The target is a two-component system response regulator from Actinomycetota, possibly a single domain of it.

Target sequence: MRLDPQARRAWRGGRELELTRTEFELLELLIRNAGVVLDHSTIYDRIWGYDFGPGSKNLAVYVGYLRRKLDEPQLIHTVRGVGYVLRED

Starting nanobody, numbered sequentially along the chain: DVQLVESGGGSVQAGGSLRLSCAASGRISDSKAVAWFRQAPGKEREFVVAIWLDDGSTSYADSVKGRFTISVDNAKDTVYLQMNSLKPEDTAVYYCAAKAHLYGTGDSKIYWGLGTQVTVSS

The predicted pose of the binder on its target:
Amino acid sequence: MRLDPQARRAWRGGRELELTRTEFELLELLIRNAGVVLDHSTIYDRIWGYDFGPGSKNLAVYVGYLRRKLDEPQLIHTVRGVGYVLRED
Amino acid sequence: DVQLVESGGGSVQAGGSLRLSCAASGRISDSKAVAWFRQAPGKEREFVVAIWLDDGSTSYADSVKGRFTISVDNAKDTVYLQMNSLKPEDTAVYYCAAKAHLYGTGDSKIYWGLGTQVTVSS
């Protein structure tokens, strides 16, 4: 995985990923914390600013978008009841 | 970095109205959320209202629901707080805050304005 944060561009191998701003930000958060399980509340706070107040976003939907765009093998793993982790297996 | 400048504060009689503005130095739409907070003398800063800029959803403190309305003008990079039916307990310094992603870190940061005084006389 390669990121260009200033251009909001990302690649898996030689393939550029076509990400929305929110998808890029979520991917960057996970990559910068690769191997660390990030819980739901941490991700909501950092991606959508829910520490200002509650919102209505569905994190699992955005993770699904990323999983589809990253393709196989799976990089983003669900930790049921806790959150998500990016790691290579 | 985002710089935020509030304006529109002043003195008003109870029952009156004021409109606060928060002008951003960058594109306001690049923020995740924008909020207004207020702080009265001798009190802790308290939440007033937030707007999430991706879908326009809002959250209001109970004490201001029905009286205050937040809105955004993306073309002017400005957030507004319309304050109606003002009460003396609304007297405070009002602060604009924005939460923005820090590209290259995977984190985010809250940027604060310097505040604008609102005084409501009985």

All structures here are predicted, and every effect on binding is judged from those models rather than measured.

What happens when the binder has tryptophan in place of Asp55 (CDR2), with arginine for Ser108 and lysine for Ile110 (CDR3)?

Result: The modelled interface deteriorates, and the starting design remains the current lead. The variant has no reliable pose. Asp55 formed a salt bridge with target Lys57 and Ile110 lay against target Phe52, so lost charge pairing or hydrophobic cover may be responsible.

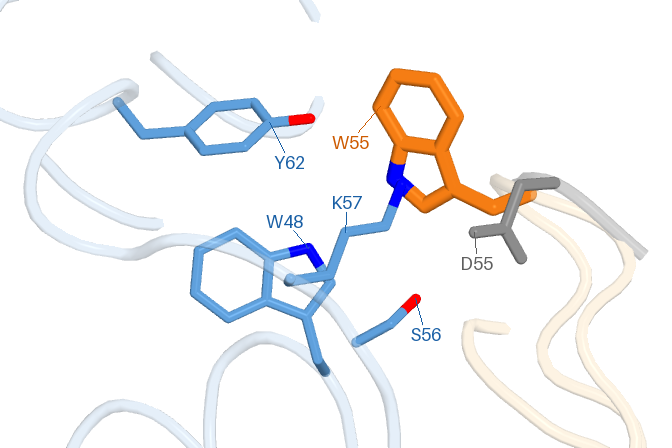
Tryptophan in place of Asp55, overlaid on the earlier pose near target Lys57 and Tyr62, with the old side chain gray, the new orange and target residues blue. Only one of the repeated predictions is pictured each time, with dashes for its possible hydrogen bonds; the description keeps to bonds found in a majority of the models.

What about leucine in place of the binder's Ser31 (CDR1), tryptophan for His101 and arginine for Leu102 (CDR3)?

Result: The modelled interface improves greatly, and this variant becomes the current lead. His101 touched target Glu25 and hydrogen-bonded to Glu28; the broader tryptophan covers target Arg21, Thr22 and Glu25. Arg102 adds a backbone hydrogen bond to target Glu25, though it sits near the like-charged target Arg46. Leu31 makes no lasting contact, so the CDR3 pair probably matters more.

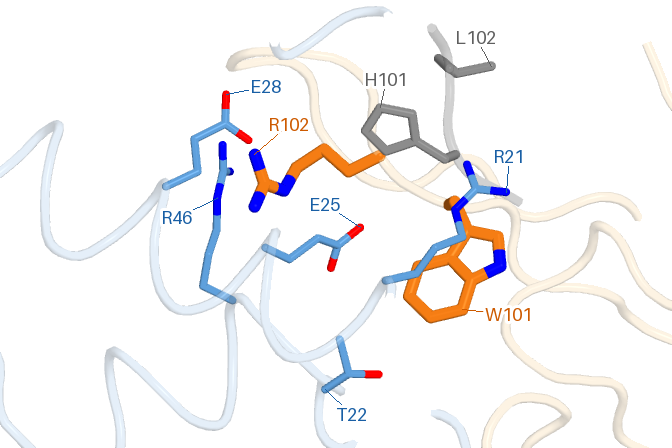
Tryptophan for His101 and arginine for Leu102, with target Arg21, Thr22, Glu25, Glu28 and Arg46.

How does the binder fare with glutamine in place of Gly106 and tryptophan in place of Ile110, both in CDR3?

Result: By the model, it is far less likely to bind, and no dependable pose emerges. Gly106 only grazed target Arg46, while Ile110 rested on target Phe52, where tryptophan may be too bulky.

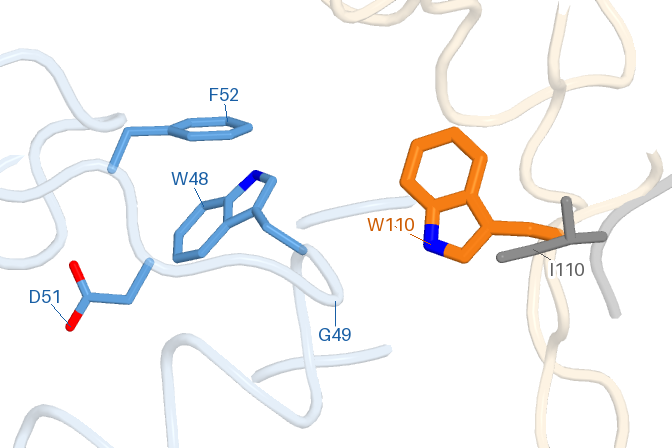
Tryptophan for Ile110 beside target Asp51 and Phe52.

And with tyrosine in place of Gly104 and isoleucine in place of Asp107, in the same binder loop?

Result: The modelled interface is about as good, so the current lead stays. Neither new side chain holds a contact. Asp107's salt bridge with target Arg46 disappears, suggesting that it is dispensable.

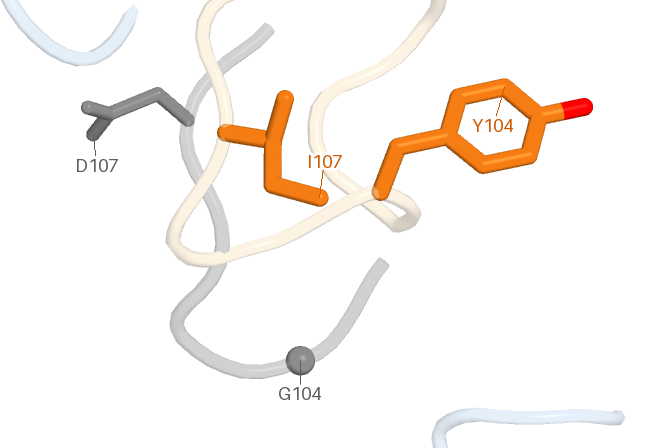
Tyrosine for Gly104 and isoleucine for Asp107, with no target residue close enough to draw.

What follows from threonine in place of Ser57 and tyrosine in place of Ser59, in the binder's CDR2?

Result: Predicted binding hardly changes, and neither swap is kept. The serines hydrogen-bonded to target Lys57 and Ser56, respectively. Thr57 only brushes those residues, but Tyr59 lies against target Gly53 and Pro54, perhaps making up for the lost bonds.

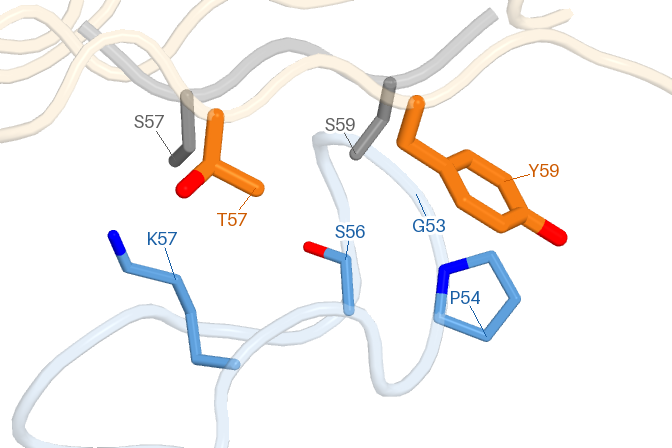
Threonine for Ser57 and tyrosine for Ser59, beside target Gly53, Pro54, Ser56 and Lys57.

What if the binder takes lysine in place of Asp55, with arginine for Gly106 and glutamate for Asp107?

Result: The modelled interface deteriorates sharply, leaving no trustworthy pose. Asp55 paired with target Lys57 and hydrogen-bonded to target Tyr62. Lysine there could repel Lys57, as Arg106 could repel target Arg46, although Glu107 retains its negative charge.

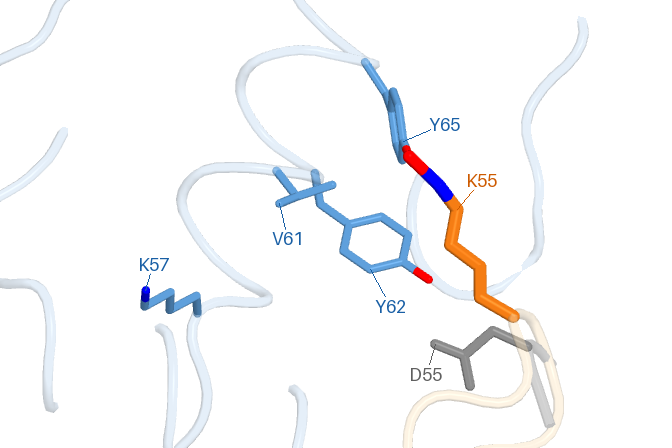
Lysine for Asp55 near target Lys57 and Tyr62.

What do glutamate in place of the binder's Ser59 and tyrosine in place of its Trp101 do?

Result: The model makes binding much less likely. The binder adopts a different pose, with Glu59 hydrogen-bonding to target Arg21, Thr22 and Tyr62, whereas Ser59 bonded to target Ser56. Tyr101 scarcely reaches target Arg21, and the new bonds apparently cannot replace the original fit.

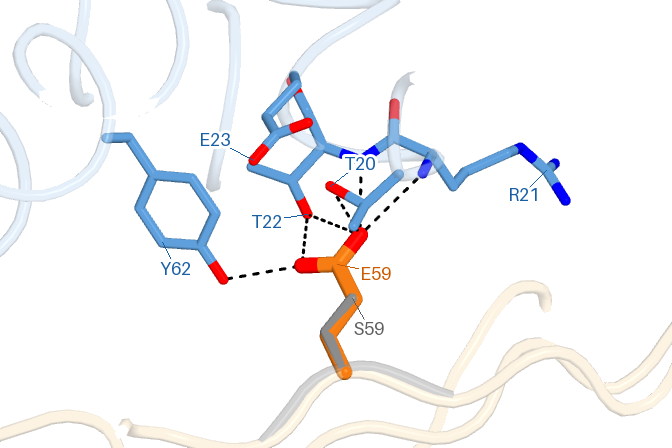
Glutamate for Ser59 near target Thr20, Arg21, Thr22 and Tyr62.

How about glycine in place of Ala35, in the binder's CDR1, with valine for Asp107?

Result: The prediction is essentially level, and the current lead stands. Without its methyl group, position 35 nearly loses touch with target Phe52, while binder Ile110 gains contact with target Asp51. Losing the salt bridge to target Arg46 is again tolerated.

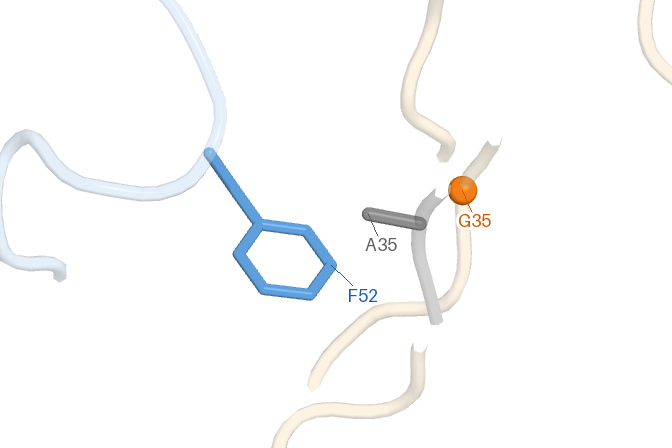
Glycine for Ala35 beside target Phe52.

What comes of phenylalanine in place of Leu31, isoleucine for Ser57 and histidine for Trp101 in the binder?

Result: This variant is far less likely to bind, by the model, and its placement is uncertain. Leu31 had no stable contact, but isoleucine cannot keep Ser57's hydrogen bond to target Lys57, and histidine offers less surface than tryptophan. The starting design docked with His101, so that swap probably is not the whole explanation.

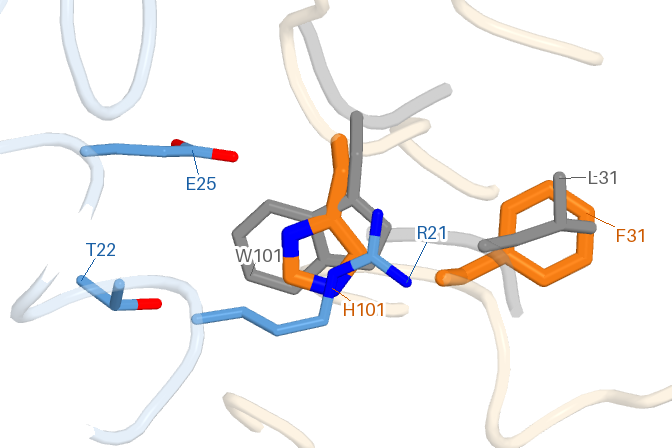
Histidine for Trp101 and phenylalanine for Leu31, with target Arg21, Thr22 and Glu25.

What about serine in place of Ala33 and leucine in place of Val34, in the binder's CDR1?

Result: A large deterioration is predicted, with no settled pose. Ala33 pressed against target Phe52, which Val34 only skimmed. A hydroxyl may suit that nonpolar contact poorly, or leucine may shift the loop.

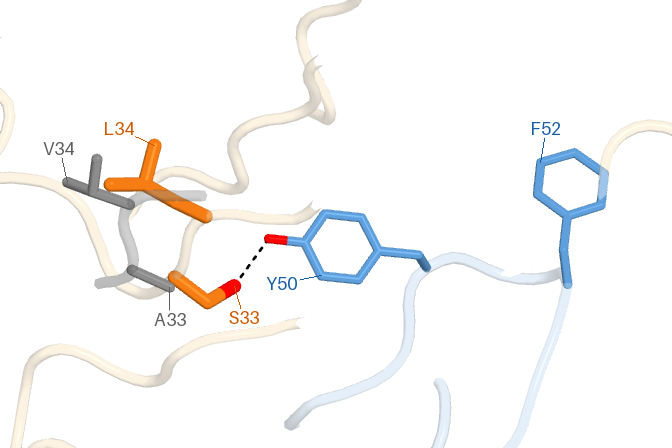
Serine for Ala33 and leucine for Val34, near target Tyr50 and Phe52.

How does the binder respond to glutamate in place of Lys32 (CDR1), asparagine for Asp54 (CDR2) and serine for Gly104?

Result: The modelled interface deteriorates badly, and no pose is convincing. Lys32 formed a salt bridge with target Glu25 and bonded to the backbone of target Ile47; glutamate would put two acids together. Asn54 also removes a charge that paired with target Lys57. Gly104 had little contact to lose.

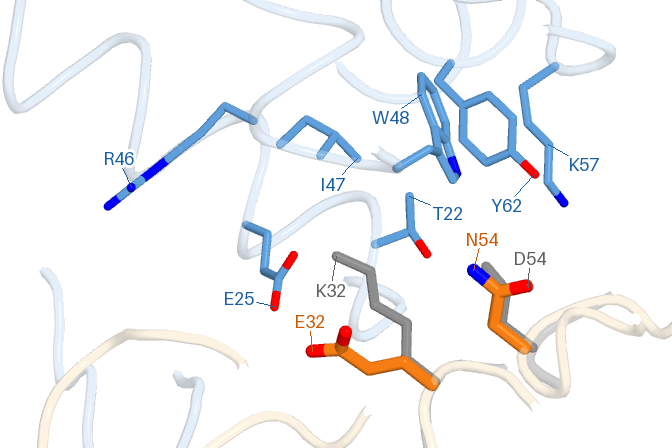
Glutamate for Lys32 and asparagine for Asp54, with target Thr22, Glu25, Ile47 and Lys57.

What happens with proline in place of the binder's Asp55 and serine in place of its Gly106?

Result: Binding becomes less likely in the model. Pro55 gives up the salt bridge to target Lys57 and merely grazes target Tyr62. Binder Asp54 loses its bridge to Lys57 too, possibly because proline reshapes CDR2. Ser106 stays marginal, but nearby binder Thr105 and Asp107 lose their bonds to target Arg46.

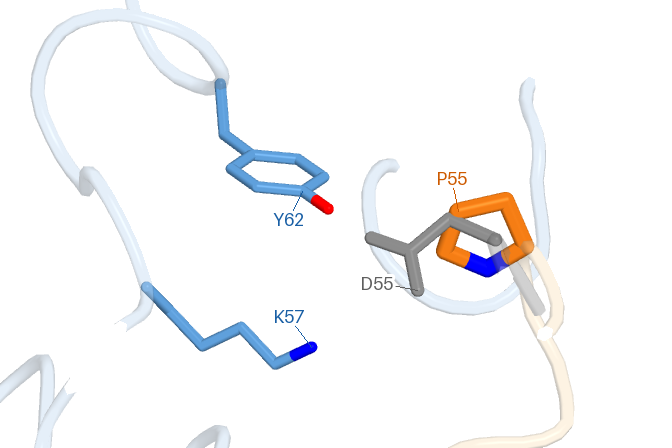
Proline for Asp55 beside target Lys57 and Tyr62.

What if the binder has glutamate in place of Asp54 and arginine in place of Lys99 (CDR3)?

Result: The modelled interface improves, making this the current lead. Both swaps keep the charge and extend the reach. Glu54 retains the hydrogen bond to target Thr22 and trades the Lys57 salt bridge for bonds to the target backbone at Arg21 and Thr22. Arg99 still pairs with target Asp51 and touches Phe52, but loses a bond to the target's Trp48 backbone. Either swap could account for the gain.

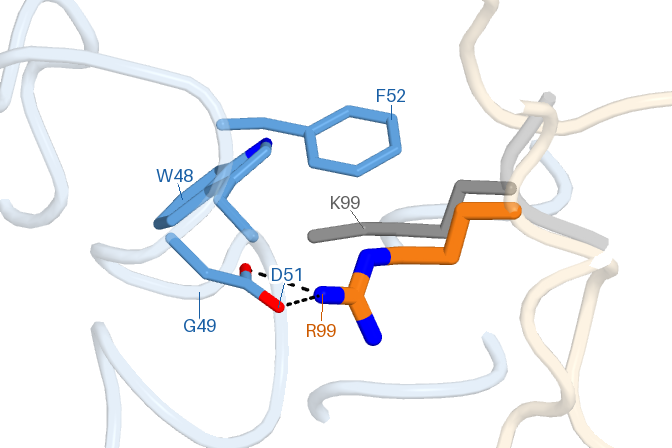
Arginine for Lys99 near target Trp48, Asp51 and Phe52.

What about serine in place of Leu31 and leucine in place of Gly104 in the binder?

Result: The modelled interface holds steady, and neither swap is retained. Neither new residue engages the target consistently, although binder Tyr103 gains contacts with target Arg21 and Phe24.

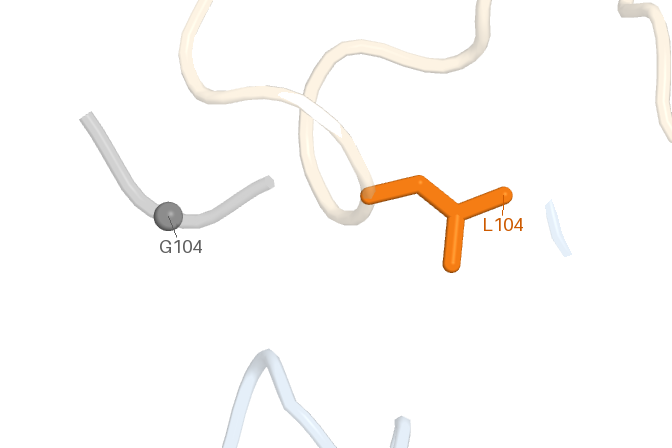
Leucine for Gly104, with no target residue close enough to draw.

And serine in place of the binder's Leu31 together with aspartate in place of its Ser108?

Result: This variant is more likely to bind, by the model, and becomes the current lead. Neither position has a persistent target contact before or after. Binder Tyr103 gains the same contacts as in the previous variant, which did not improve, so the contacts leave this gain unexplained.

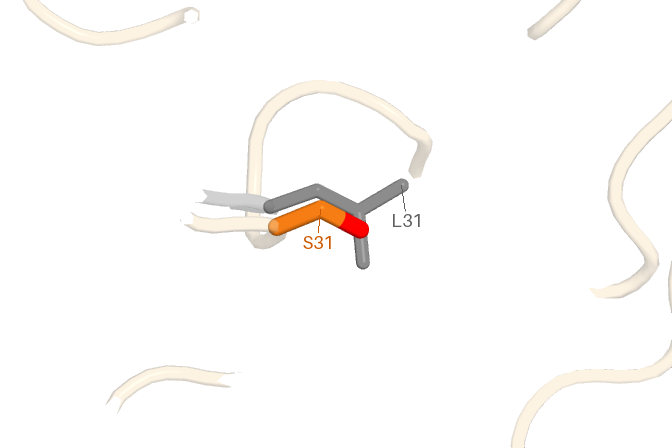
Serine for Leu31, with no target residue close enough to draw.

What do glutamate in place of Asp30 (CDR1) and methionine in place of Glu54 do to the binder?

Result: Its predicted chance of binding falls steeply, and no reliable pose remains. Methionine cannot reproduce Glu54's hydrogen bonds to target Arg21 and Thr22. Glu30 keeps its charge, but its extra length might disturb the salt bridge Asp30 made with target Arg21.

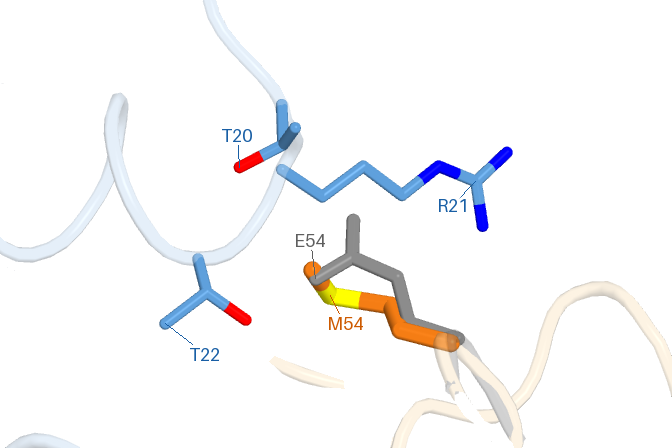
Methionine for Glu54 beside target Thr20, Arg21 and Thr22.

How does the binder do with isoleucine in place of Ser59, plus valine for Ala97 and lysine for Arg99 in CDR3?

Result: The modelled interface deteriorates. Ile59 and Val97 turn glancing contacts into packing on target Pro54 and Phe52, respectively, and Lys99 keeps the bridge to target Asp51. However, binder Phe47 leaves target Pro54, binder Tyr103 leaves target Arg21, and binder Asp108 approaches the like-charged target Glu25. These shifts may outweigh the added packing.

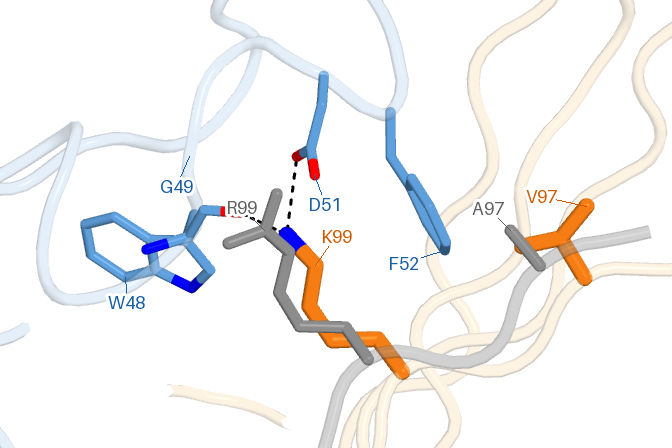
Lysine for Arg99 and valine for Ala97, near target Trp48, Asp51 and Phe52.

What follows from isoleucine in place of Val34, tyrosine for Ala35 and arginine for Trp101 in the binder?

Result: The model finds binding far less likely and cannot place the variant with confidence. The two larger CDR1 residues, especially Tyr35, may crowd target Phe52. Arg101 replaces a broad ring with a positive charge near target Arg21.

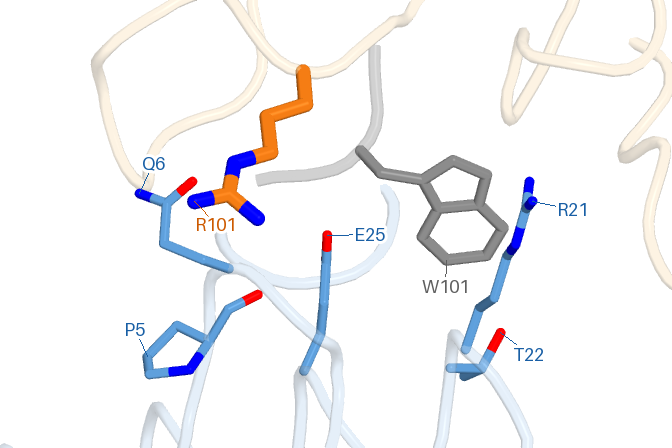
Arginine for Trp101 near target Arg21, Thr22 and Glu25.

What about asparagine in place of the binder's Ser29 (CDR1), tyrosine for Asp30 and leucine for Asp55?

Result: The modelled interface deteriorates greatly. Asp30 and Asp55 take with them their salt bridges to target Arg21 and Lys57, and Asn29 holds no contact. Leu55 settles against target Tyr62 and Tyr65, but binder Trp52 and Ser57 also let go of target Lys57. The new hydrophobic contact seems a poor exchange.

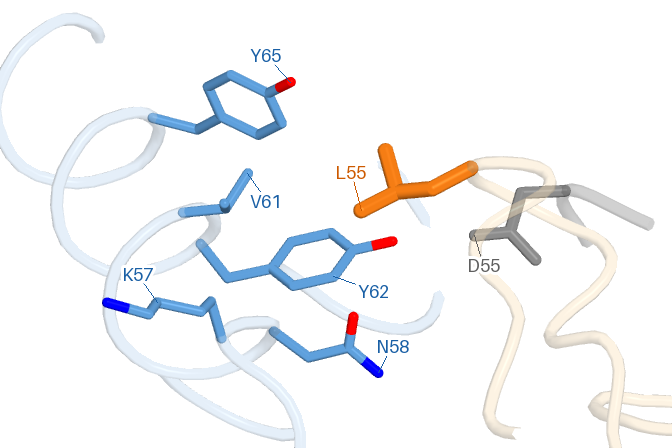
Leucine for Asp55 near target Lys57, Tyr62 and Tyr65.

The best design overall carries Glu54, Arg99, Trp101, Arg102 and Asp108, with position 31 back to serine. Its interface is confidently predicted and much improved over the start in the model.

Final sequence: DVQLVESGGGSVQAGGSLRLSCAASGRISDSKAVAWFRQAPGKEREFVVAIWLEDGSTSYADSVKGRFTISVDNAKDTVYLQMNSLKPEDTAVYYCAARAWRYGTGDDKIYWGLGTQVTVSS

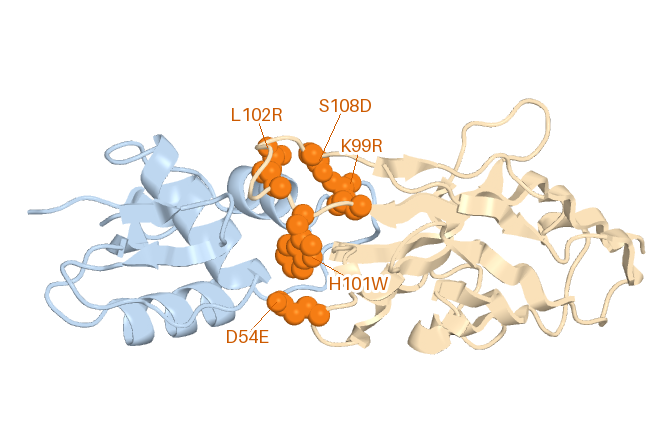
The final complex, with the target pale blue, the binder pale orange and side chains that differ from the start as orange spheres.

The predictions favor a snug pocket for target Phe52, built from binder Ala33, Ala35, framework Phe37 and Phe47, Trp52, Arg99 and Ile110. They also favor broad aromatic rings at binder positions 101 and 103: tryptophan over target Arg21, Thr22 and Glu25, and tyrosine against target Arg8, Arg21, Phe24 and Glu25. Binder Arg102 adds a backbone bond to target Glu25.

Around these, the favored charges are complementary: binder Asp30 with target Arg21, Lys32 with target Glu25, Asp55 with target Lys57, and Arg99 with target Asp51. Binder position 54 is best served by an acid that hydrogen-bonds around target Thr22. Binder positions 104 and 107 appear more permissive, and Asp108 has no evident contact role.

Since every variant combines swaps, individual preferences remain inferences. On that basis, the predictions argue against placing large rings or added polarity beside target Phe52, replacing binder Trp101, reversing the charge of binder Lys32, or removing the acids at binder positions 30, 54 and 55.